The binder covers a mostly helical surface of a DNA-binding protein from the Terrabacteria group. The patch combines aromatic, aliphatic and charged side chains of the target's C-terminal helix with parts of two earlier helices and a short, glycine-containing loop.

Target sequence: MGAFERPLTCKQISERTGGAISAEAVRSFCHRGPRNHPLPHVRTGRSGKYIHIRPSVFDAWYEEEERRIAG

The binder is a nanobody (VHH) that starts as: QVQLQESGGGLVQAGGSLRLSCTASGRTFSYLTMGWFRQAPGKDREFVAAISASGSITDNAGSVKGRFTISRDNAKNTVYLQMNSLKPEDTAVYYCAAQPFFRGRPSEYYNYWGQGTQVTVSS

The two are predicted to dock like this:
Amino acid sequence: MGAFERPLTCKQISERTGGAISAEAVRSFCHRGPRNHPLPHVRTGRSGKYIHIRPSVFDAWYEEEERRIAG
Amino acid sequence: QVQLQESGGGLVQAGGSLRLSCTASGRTFSYLTMGWFRQAPGKDREFVAAISASGSITDNAGSVKGRFTISRDNAKNTVYLQMNSLKPEDTAVYYCAAQPFFRGRPSEYYNYWGQGTQVTVSS
């Protein structure tokens, strides 16, 4: 069972990590091609220029990216 | 910002055991790979061990494999180095260090460093 989870901006994700991951890095992860382990996100606005990421999605992605880099 | 503080160093006889601790300040600890490095007098700092943010991945230098165990407790913002079967050549200042992701062993990948704790192994 899932509860509503407020999506965060790239800056807010960076703040969640205490700055260990910069907002620019978070955006870069979102812009990866589909075969390069992109960070799942939603794009909003007519042009799709606003990026939002659920915190639980970021944390799961981070754990998997950790394994991906180590391997 | 992360501040790291080592503790648990001291004098121990060869063959003995010692456990080092490193406590991190701030809320970033759970996103950081934690590592231990050591530096003996007149030598370069060398990699000892690392553990991923989740704790699921560990890496140990060949010289300490089977003798040292790295672990972490994310609830306490603390990483540990259990050192068994200590030898005089393990004598060094031990540094706690941190990096995002599990990038590898080079010290250049580690962004945050503690002040160090002295370990002296006597015969």

Residues are numbered sequentially along each chain, without an antibody numbering scheme. All structures and binding effects described here are computed, and none has been measured. Each mutant is compared with its parent, the best design up to that point.

## Mutant 1: Y31M

What happens when Y31M replaces a tyrosine in the binder's CDR1 with a flexible methionine?

Prediction: The mutant scores below the parent. Tyr31 hydrogen-bonds to target Arp16 and Asp59, rests against both as well as Thr17, Phe58 and Tyr62, and makes a backbone hydrogen bond to Tyr62. The mutant cannot be placed reliably, but methionine has neither the ring nor the hydroxyl that probably support this network.

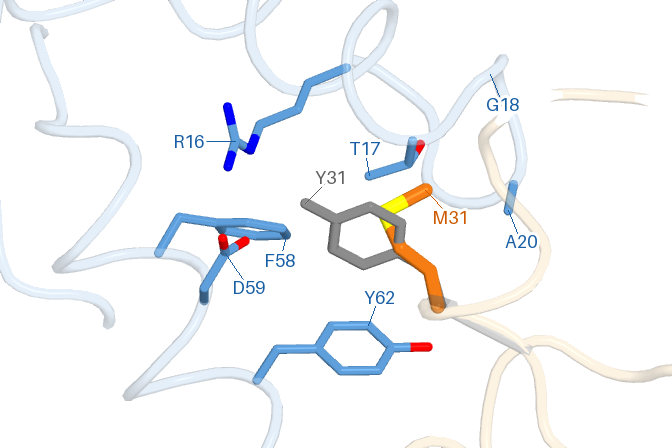
Y31M laid onto the parent's pose near target Arp16, Phe58, Asp59 and Tyr62, with the old side chain gray, the new one orange and target residues blue. Dashes in these pictures mark polar contacts in a single prediction; some don't hold up in repeat predictions, and the text doesn't count them.

## Mutant 2: Y31D

How does a negative charge fare at the same position, in Y31D?

Prediction: A weaker binder is expected, with no dependable binding geometry. Aspartate might in principle pair with target Arp16, but it is much shorter than tyrosine and could be repelled by target Asp59.

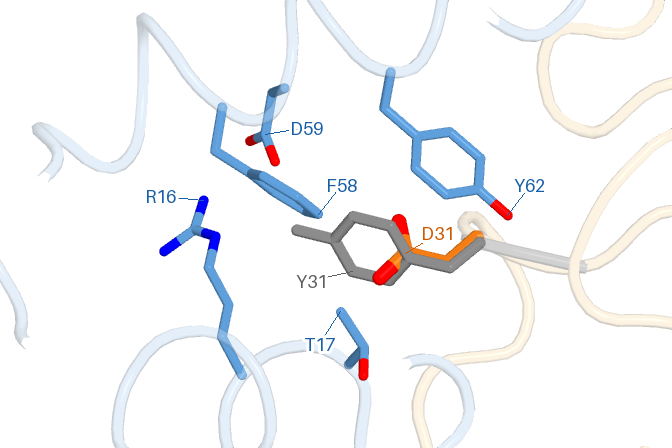
Y31D overlaid on the parent's pose, with target Arp16, Asp59 and Tyr62.

## Mutant 3: R103G

R103G removes a side chain from CDR3. What follows?

Prediction: The substitution is predicted to destabilize the complex. Arg103 only grazes target Ile69, and the mutant's placement is uncertain, so the contacts do not explain the loss. Glycine may loosen the loop that presents binder Phe101 and Phe102.

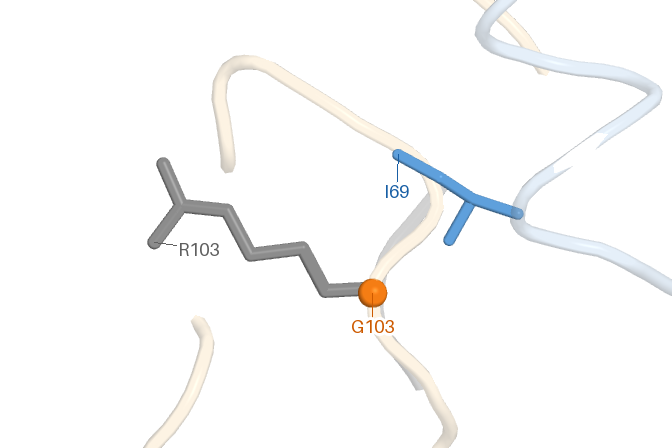
R103G beside target Ile69.

## Mutant 4: S54R

What does a long, positively charged side chain do in CDR2, in S54R?

Prediction: The mutant scores about level with the parent, which is retained. Ser54 lies against target Glu63. Arg54 keeps that contact and adds a salt bridge to target Asp59, while binder Ser52 gains a hydrogen bond to target Glu66 and binder Ile57 gains contact with it. The cost of desolvating and ordering arginine may cancel these additions.

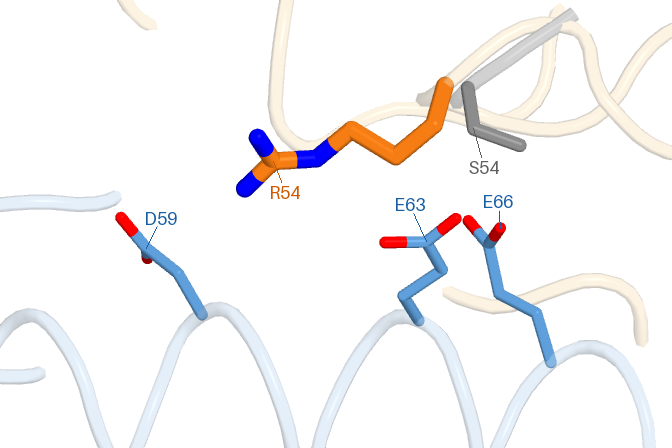
S54R with target Asp59, Glu63 and Glu66.

## Mutant 5: A53S

A53S adds a hydroxyl to CDR2. How does the complex respond?

Prediction: This mutant is expected to be a stronger binder and becomes the parent. Ala53 bonds to target Glu66 through the backbone alone. Ser53 preserves that hydrogen bond and adds one from its side chain, suggesting that a small donor is well placed to meet the carboxylate.

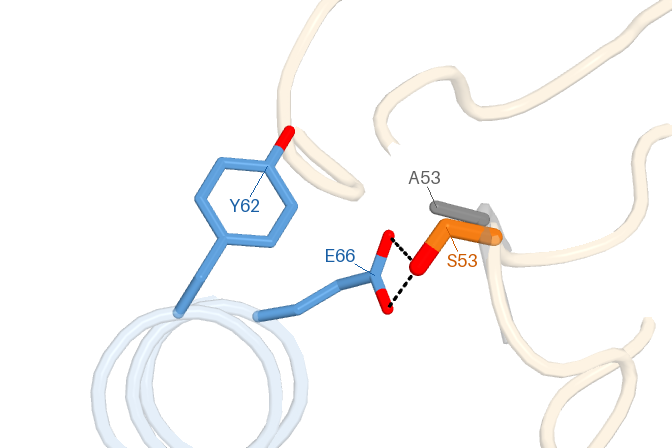
A53S with target Tyr62 and Glu66.

## Mutant 6: Y31W

What is the effect of a larger aromatic side chain in CDR1, Y31W?

Prediction: It scores below the parent. Trp31 still meets target Thr17, Phe58 and Tyr62 and keeps the backbone bond, but loses the hydrogen bonds and packing with Arp16 and Asp59. A new contact between binder Thr28 and target Ala20 apparently does not compensate.

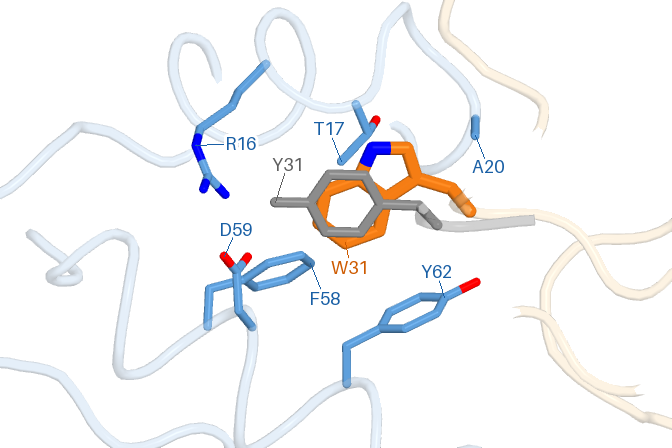
Y31W with target Arp16, Ala20, Asp59 and Tyr62.

## Mutant 7: Y31L

How does a branched aliphatic side chain compare, in Y31L?

Prediction: A much weaker binder is expected. No trustworthy arrangement of the complex emerges. Leucine is hydrophobic, but it presumably cannot reproduce tyrosine's flat packing surface or its polar reach to target Arp16 and Asp59.

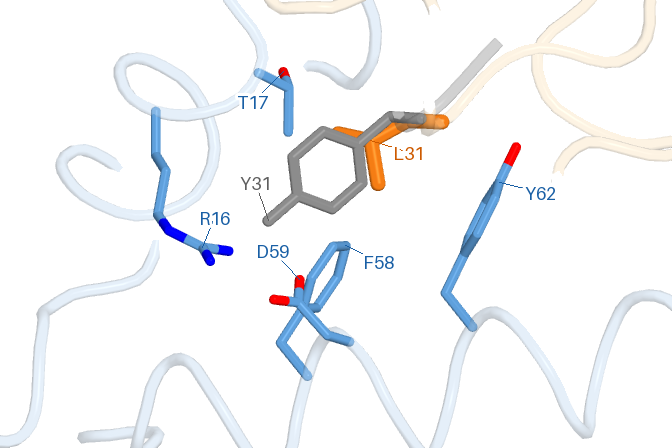
Y31L with target Arp16, Phe58 and Asp59.

## Mutant 8: T28S

T28S takes a methyl group out of CDR1. What is the result?

Prediction: The substitution is predicted to stabilize the complex and is carried forward with A53S. Thr28 leans on target Thr17 and Gly18, whereas Ser28 hydrogen-bonds to their backbone. Without the methyl, the hydroxyl may turn more freely toward the end of this target helix.

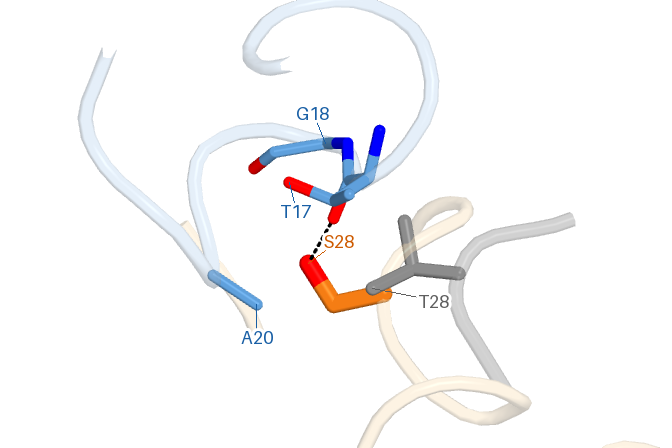
T28S with target Thr17, Gly18 and Ala20.

## Mutant 9: Y31W

How does Y31W behave once the binder carries Ser28?

Prediction: Weaker binding is again expected. Trp31 keeps its contacts with target Thr17, Phe58 and Tyr62 and gives up Arp16 and Asp59. Binder Thr33 also loses a hydrogen bond to target Glu66, and binder Ile57 parts from target Arg67, so the larger ring may disturb the fit elsewhere.

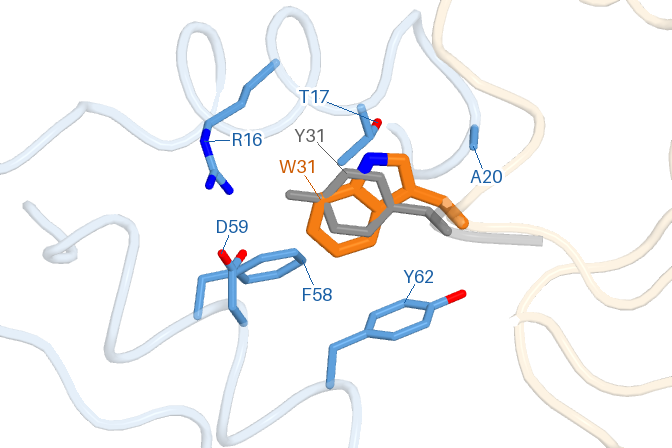
Y31W with target Arp16, Thr17, Phe58 and Asp59.

## Mutant 10: I57V

What comes of shortening a CDR2 side chain by one carbon, in I57V?

Prediction: The mutant scores far below the parent. Ile57 sits against target Arg67, while Val57 only brushes Arg67 and Ala70. The extra carbon probably supplies the reach needed for close packing, which would make this conservative substitution costly.

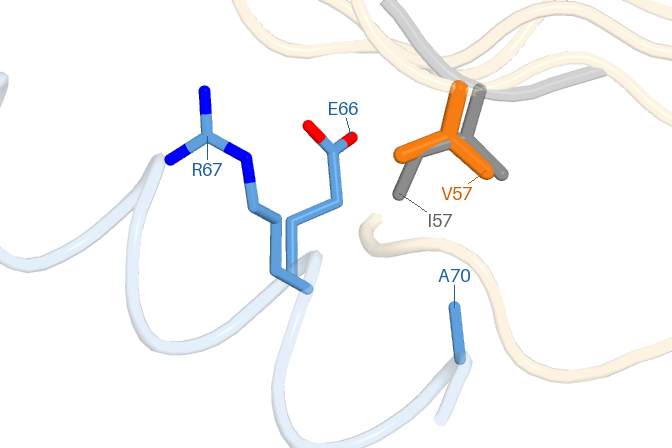
I57V with target Glu66, Arg67 and Ala70.

## Mutant 11: Y31Q

Y31Q offers a neutral amide in place of the CDR1 tyrosine. How does it fare?

Prediction: It is predicted to destabilize the complex greatly. The binding geometry is unresolved. Glutamine can donate and accept hydrogen bonds, but likely lacks the rigid, broad surface that Tyr31 sets against target Phe58 and Tyr62.

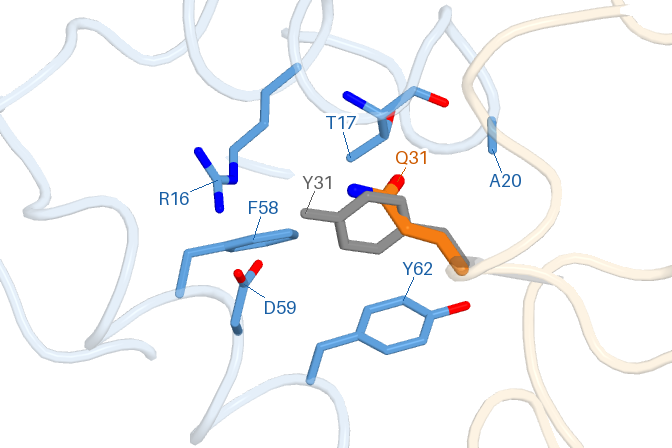
Y31Q laid onto the parent's pose, with target Arp16, Phe58 and Tyr62.

## Mutant 12: Y31R

What about a positive charge there, with Y31R?

Prediction: This mutant scores far below the parent. The model settles on no reliable complex, so a salt bridge to target Asp59 cannot be assumed. Repulsion from target Arp16 and the loss of the ring are both plausible causes.

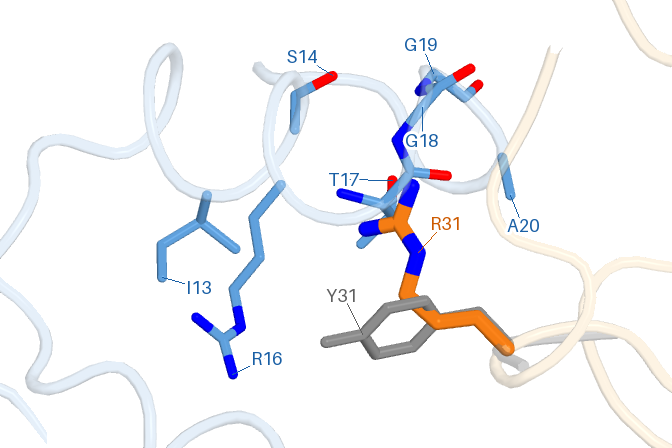
Y31R overlaid on the parent's pose, with target Arp16, Thr17 and Gly18.

## Mutant 13: Y31F

Y31F removes only the tyrosine hydroxyl. What changes?

Prediction: The mutant is expected to be a weaker binder. Phe31 retains packing with target Thr17 and Phe58 and the backbone bond to Tyr62, but loses Arp16, Asp59 and its packing with Tyr62. This comparison isolates the hydroxyl, which seems both to supply hydrogen bonds and to help seat the ring.

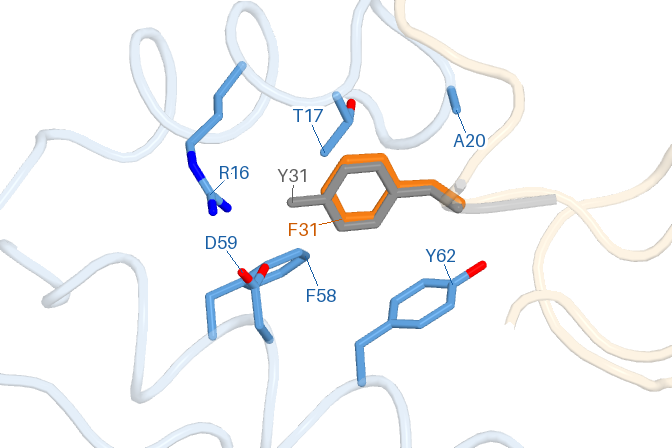
Y31F with target Arp16, Phe58, Asp59 and Tyr62.

## Mutant 14: S52G

What happens when S52G removes a side chain from CDR2?

Prediction: The mutant scores above the parent and replaces it. Ser52 rests on target Glu66, which Gly52 hardly reaches, so the contacts alone do not account for the gain. Glycine may relax the loop or leave that glutamate more room to meet binder Thr33 and Ser53.

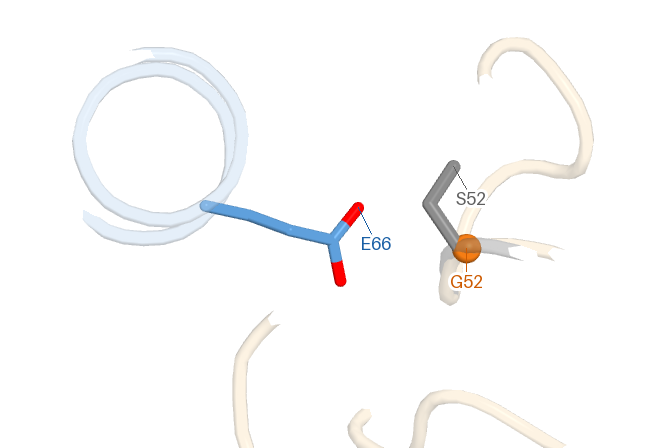
S52G beside target Glu66.

## Mutant 15: Y31W

With Gly52 now in the binder, what does Y31W do?

Prediction: It is predicted to destabilize this complex too. Trp31 holds on to target Thr17, Phe58 and Tyr62 but forfeits Arp16 and Asp59. The same loss in three parents points to a local mismatch between the indole and these polar partners.

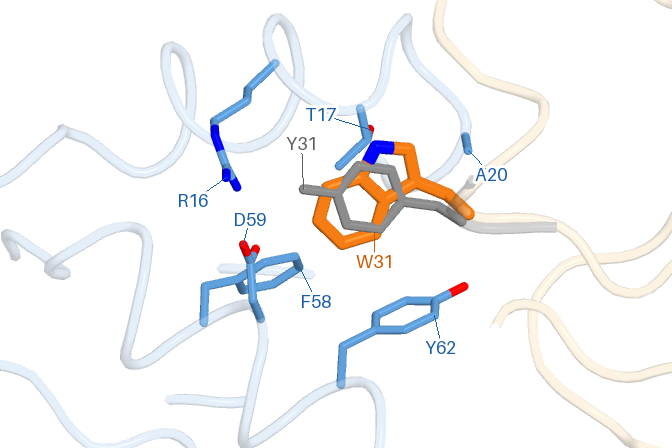
Y31W with target Arp16, Thr17, Asp59 and Tyr62.

## Mutant 16: F101I

F101I exchanges a CDR3 ring for a branched hydrophobic side chain. How do the two compare?

Prediction: Much weaker binding is expected. Phe101 nestles among target Ile21, Phe29, Trp61, Tyr62, Glu65 and Ile69, with a backbone hydrogen bond to Tyr62. Ile101 keeps only the packing with Phe29 and Tyr62, and binder Tyr31 stops packing against target Asp59. Binder Pro100 gains a backbone bond to target Tyr62 and binder Ser28 meets target Ala20, but these apparently cannot offset an underfilled hydrophobic site.

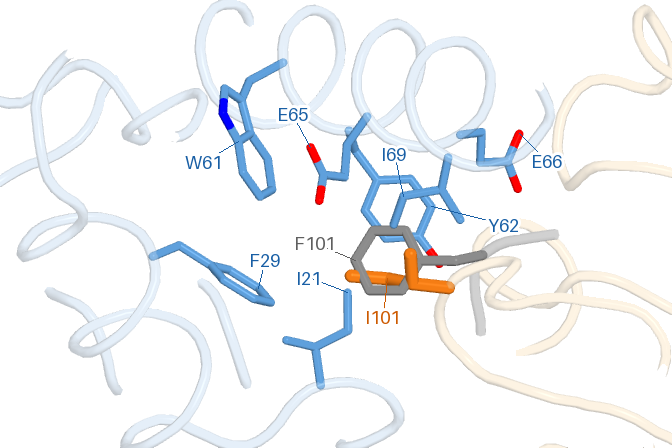
F101I with target Ile21, Phe29, Trp61, Tyr62 and Ile69.

## Mutant 17: T33V

What follows when T33V swaps a CDR1 hydroxyl for a methyl?

Prediction: The mutant scores far below the parent. Thr33 hydrogen-bonds to target Glu66, which valine's similarly shaped side chain cannot do. The mutant has no reliable placement, but leaving that carboxylate beside a nonpolar group is a likely penalty.

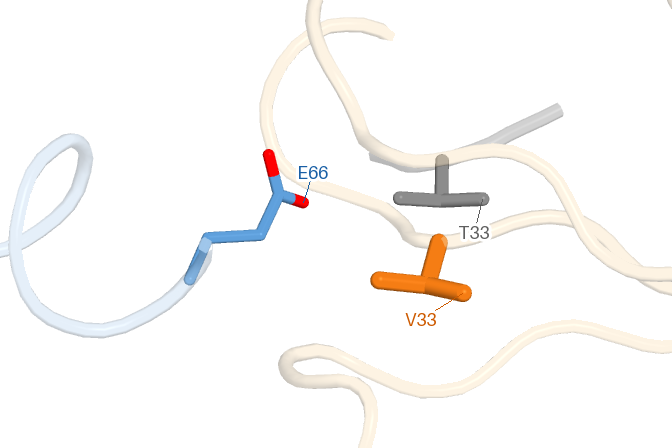
T33V beside target Glu66.

## Mutant 18: R103P

How does CDR3 respond to a proline, in R103P?

Prediction: A large destabilization is predicted. Arg103 makes only glancing contact with target Ile69, and Pro103 has no persistent target partner, too small a change to explain the result. Since glycine also scores lower here, this position may help maintain the shape of the loop.

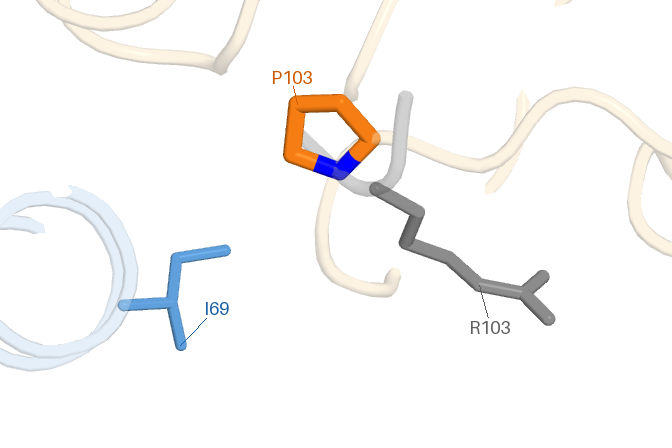
R103P beside target Ile69.

## Mutant 19: F102L

What does F102L do by putting leucine in place of a CDR3 ring?

Prediction: The mutant is expected to be a weaker binder, and the parent stays. Phe102 lies against target Ala70, whereas Leu102 merely skims Glu66, Ile69 and Ala70. A broad ring probably covers the helix surface around the small alanine more fully.

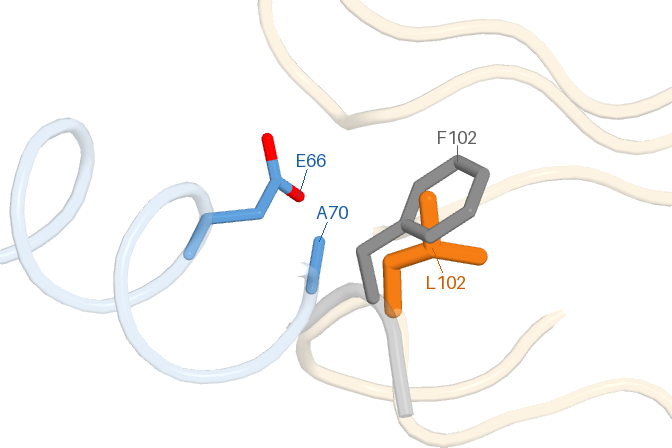
F102L with target Glu66 and Ala70.

## What the target favors

The best design is mutant 14, which carries T28S/S52G/A53S and scores far above the starting nanobody, with a confidently modelled interface.

Final sequence: QVQLQESGGGLVQAGGSLRLSCTASGRSFSYLTMGWFRQAPGKDREFVAAIGSSGSITDNAGSVKGRFTISRDNAKNTVYLQMNSLKPEDTAVYYCAAQPFFRGRPSEYYNYWGQGTQVTVSS

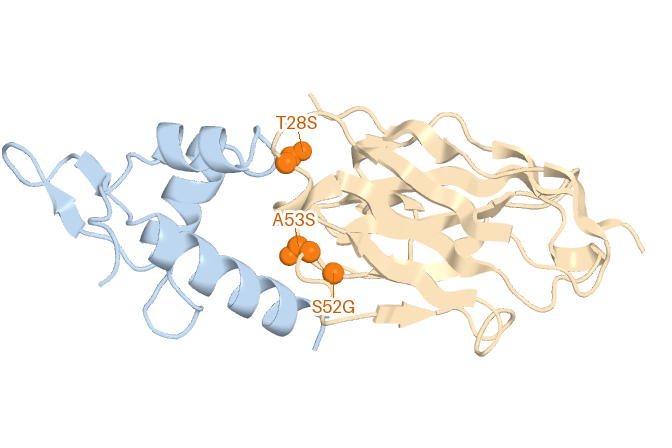
The whole final complex, with the target pale blue, the binder pale orange and the side chains that differ from the start (T28S/S52G/A53S) as orange spheres.

The predictions favor two aromatic anchors on the binder. Position 31 calls for tyrosine, whose ring lies against target Thr17, Phe58 and Tyr62 while its hydroxyl reaches Arp16 and Asp59. Position 101 suits phenylalanine, which spans the hydrophobic site around target Phe29 and Tyr62. Binder Ile57 and Phe102 extend the packing to target Arg67 and Ala70.

Around target Glu66, the preference is for small hydroxyl donors at binder positions 33 and 53, with glycine at 52. Serine is favored at binder position 28, although in the final model it simply rests against target Gly18, without its earlier hydrogen bonds.

The predictions argue against replacing binder Tyr31, trimming Ile57, Phe101 or Phe102, removing the hydroxyl of Thr33, or putting glycine or proline at 103. An added salt bridge from position 54 brings no predicted benefit. The modelled gains come from small adjustments to CDR1 and CDR2 that leave the anchors intact.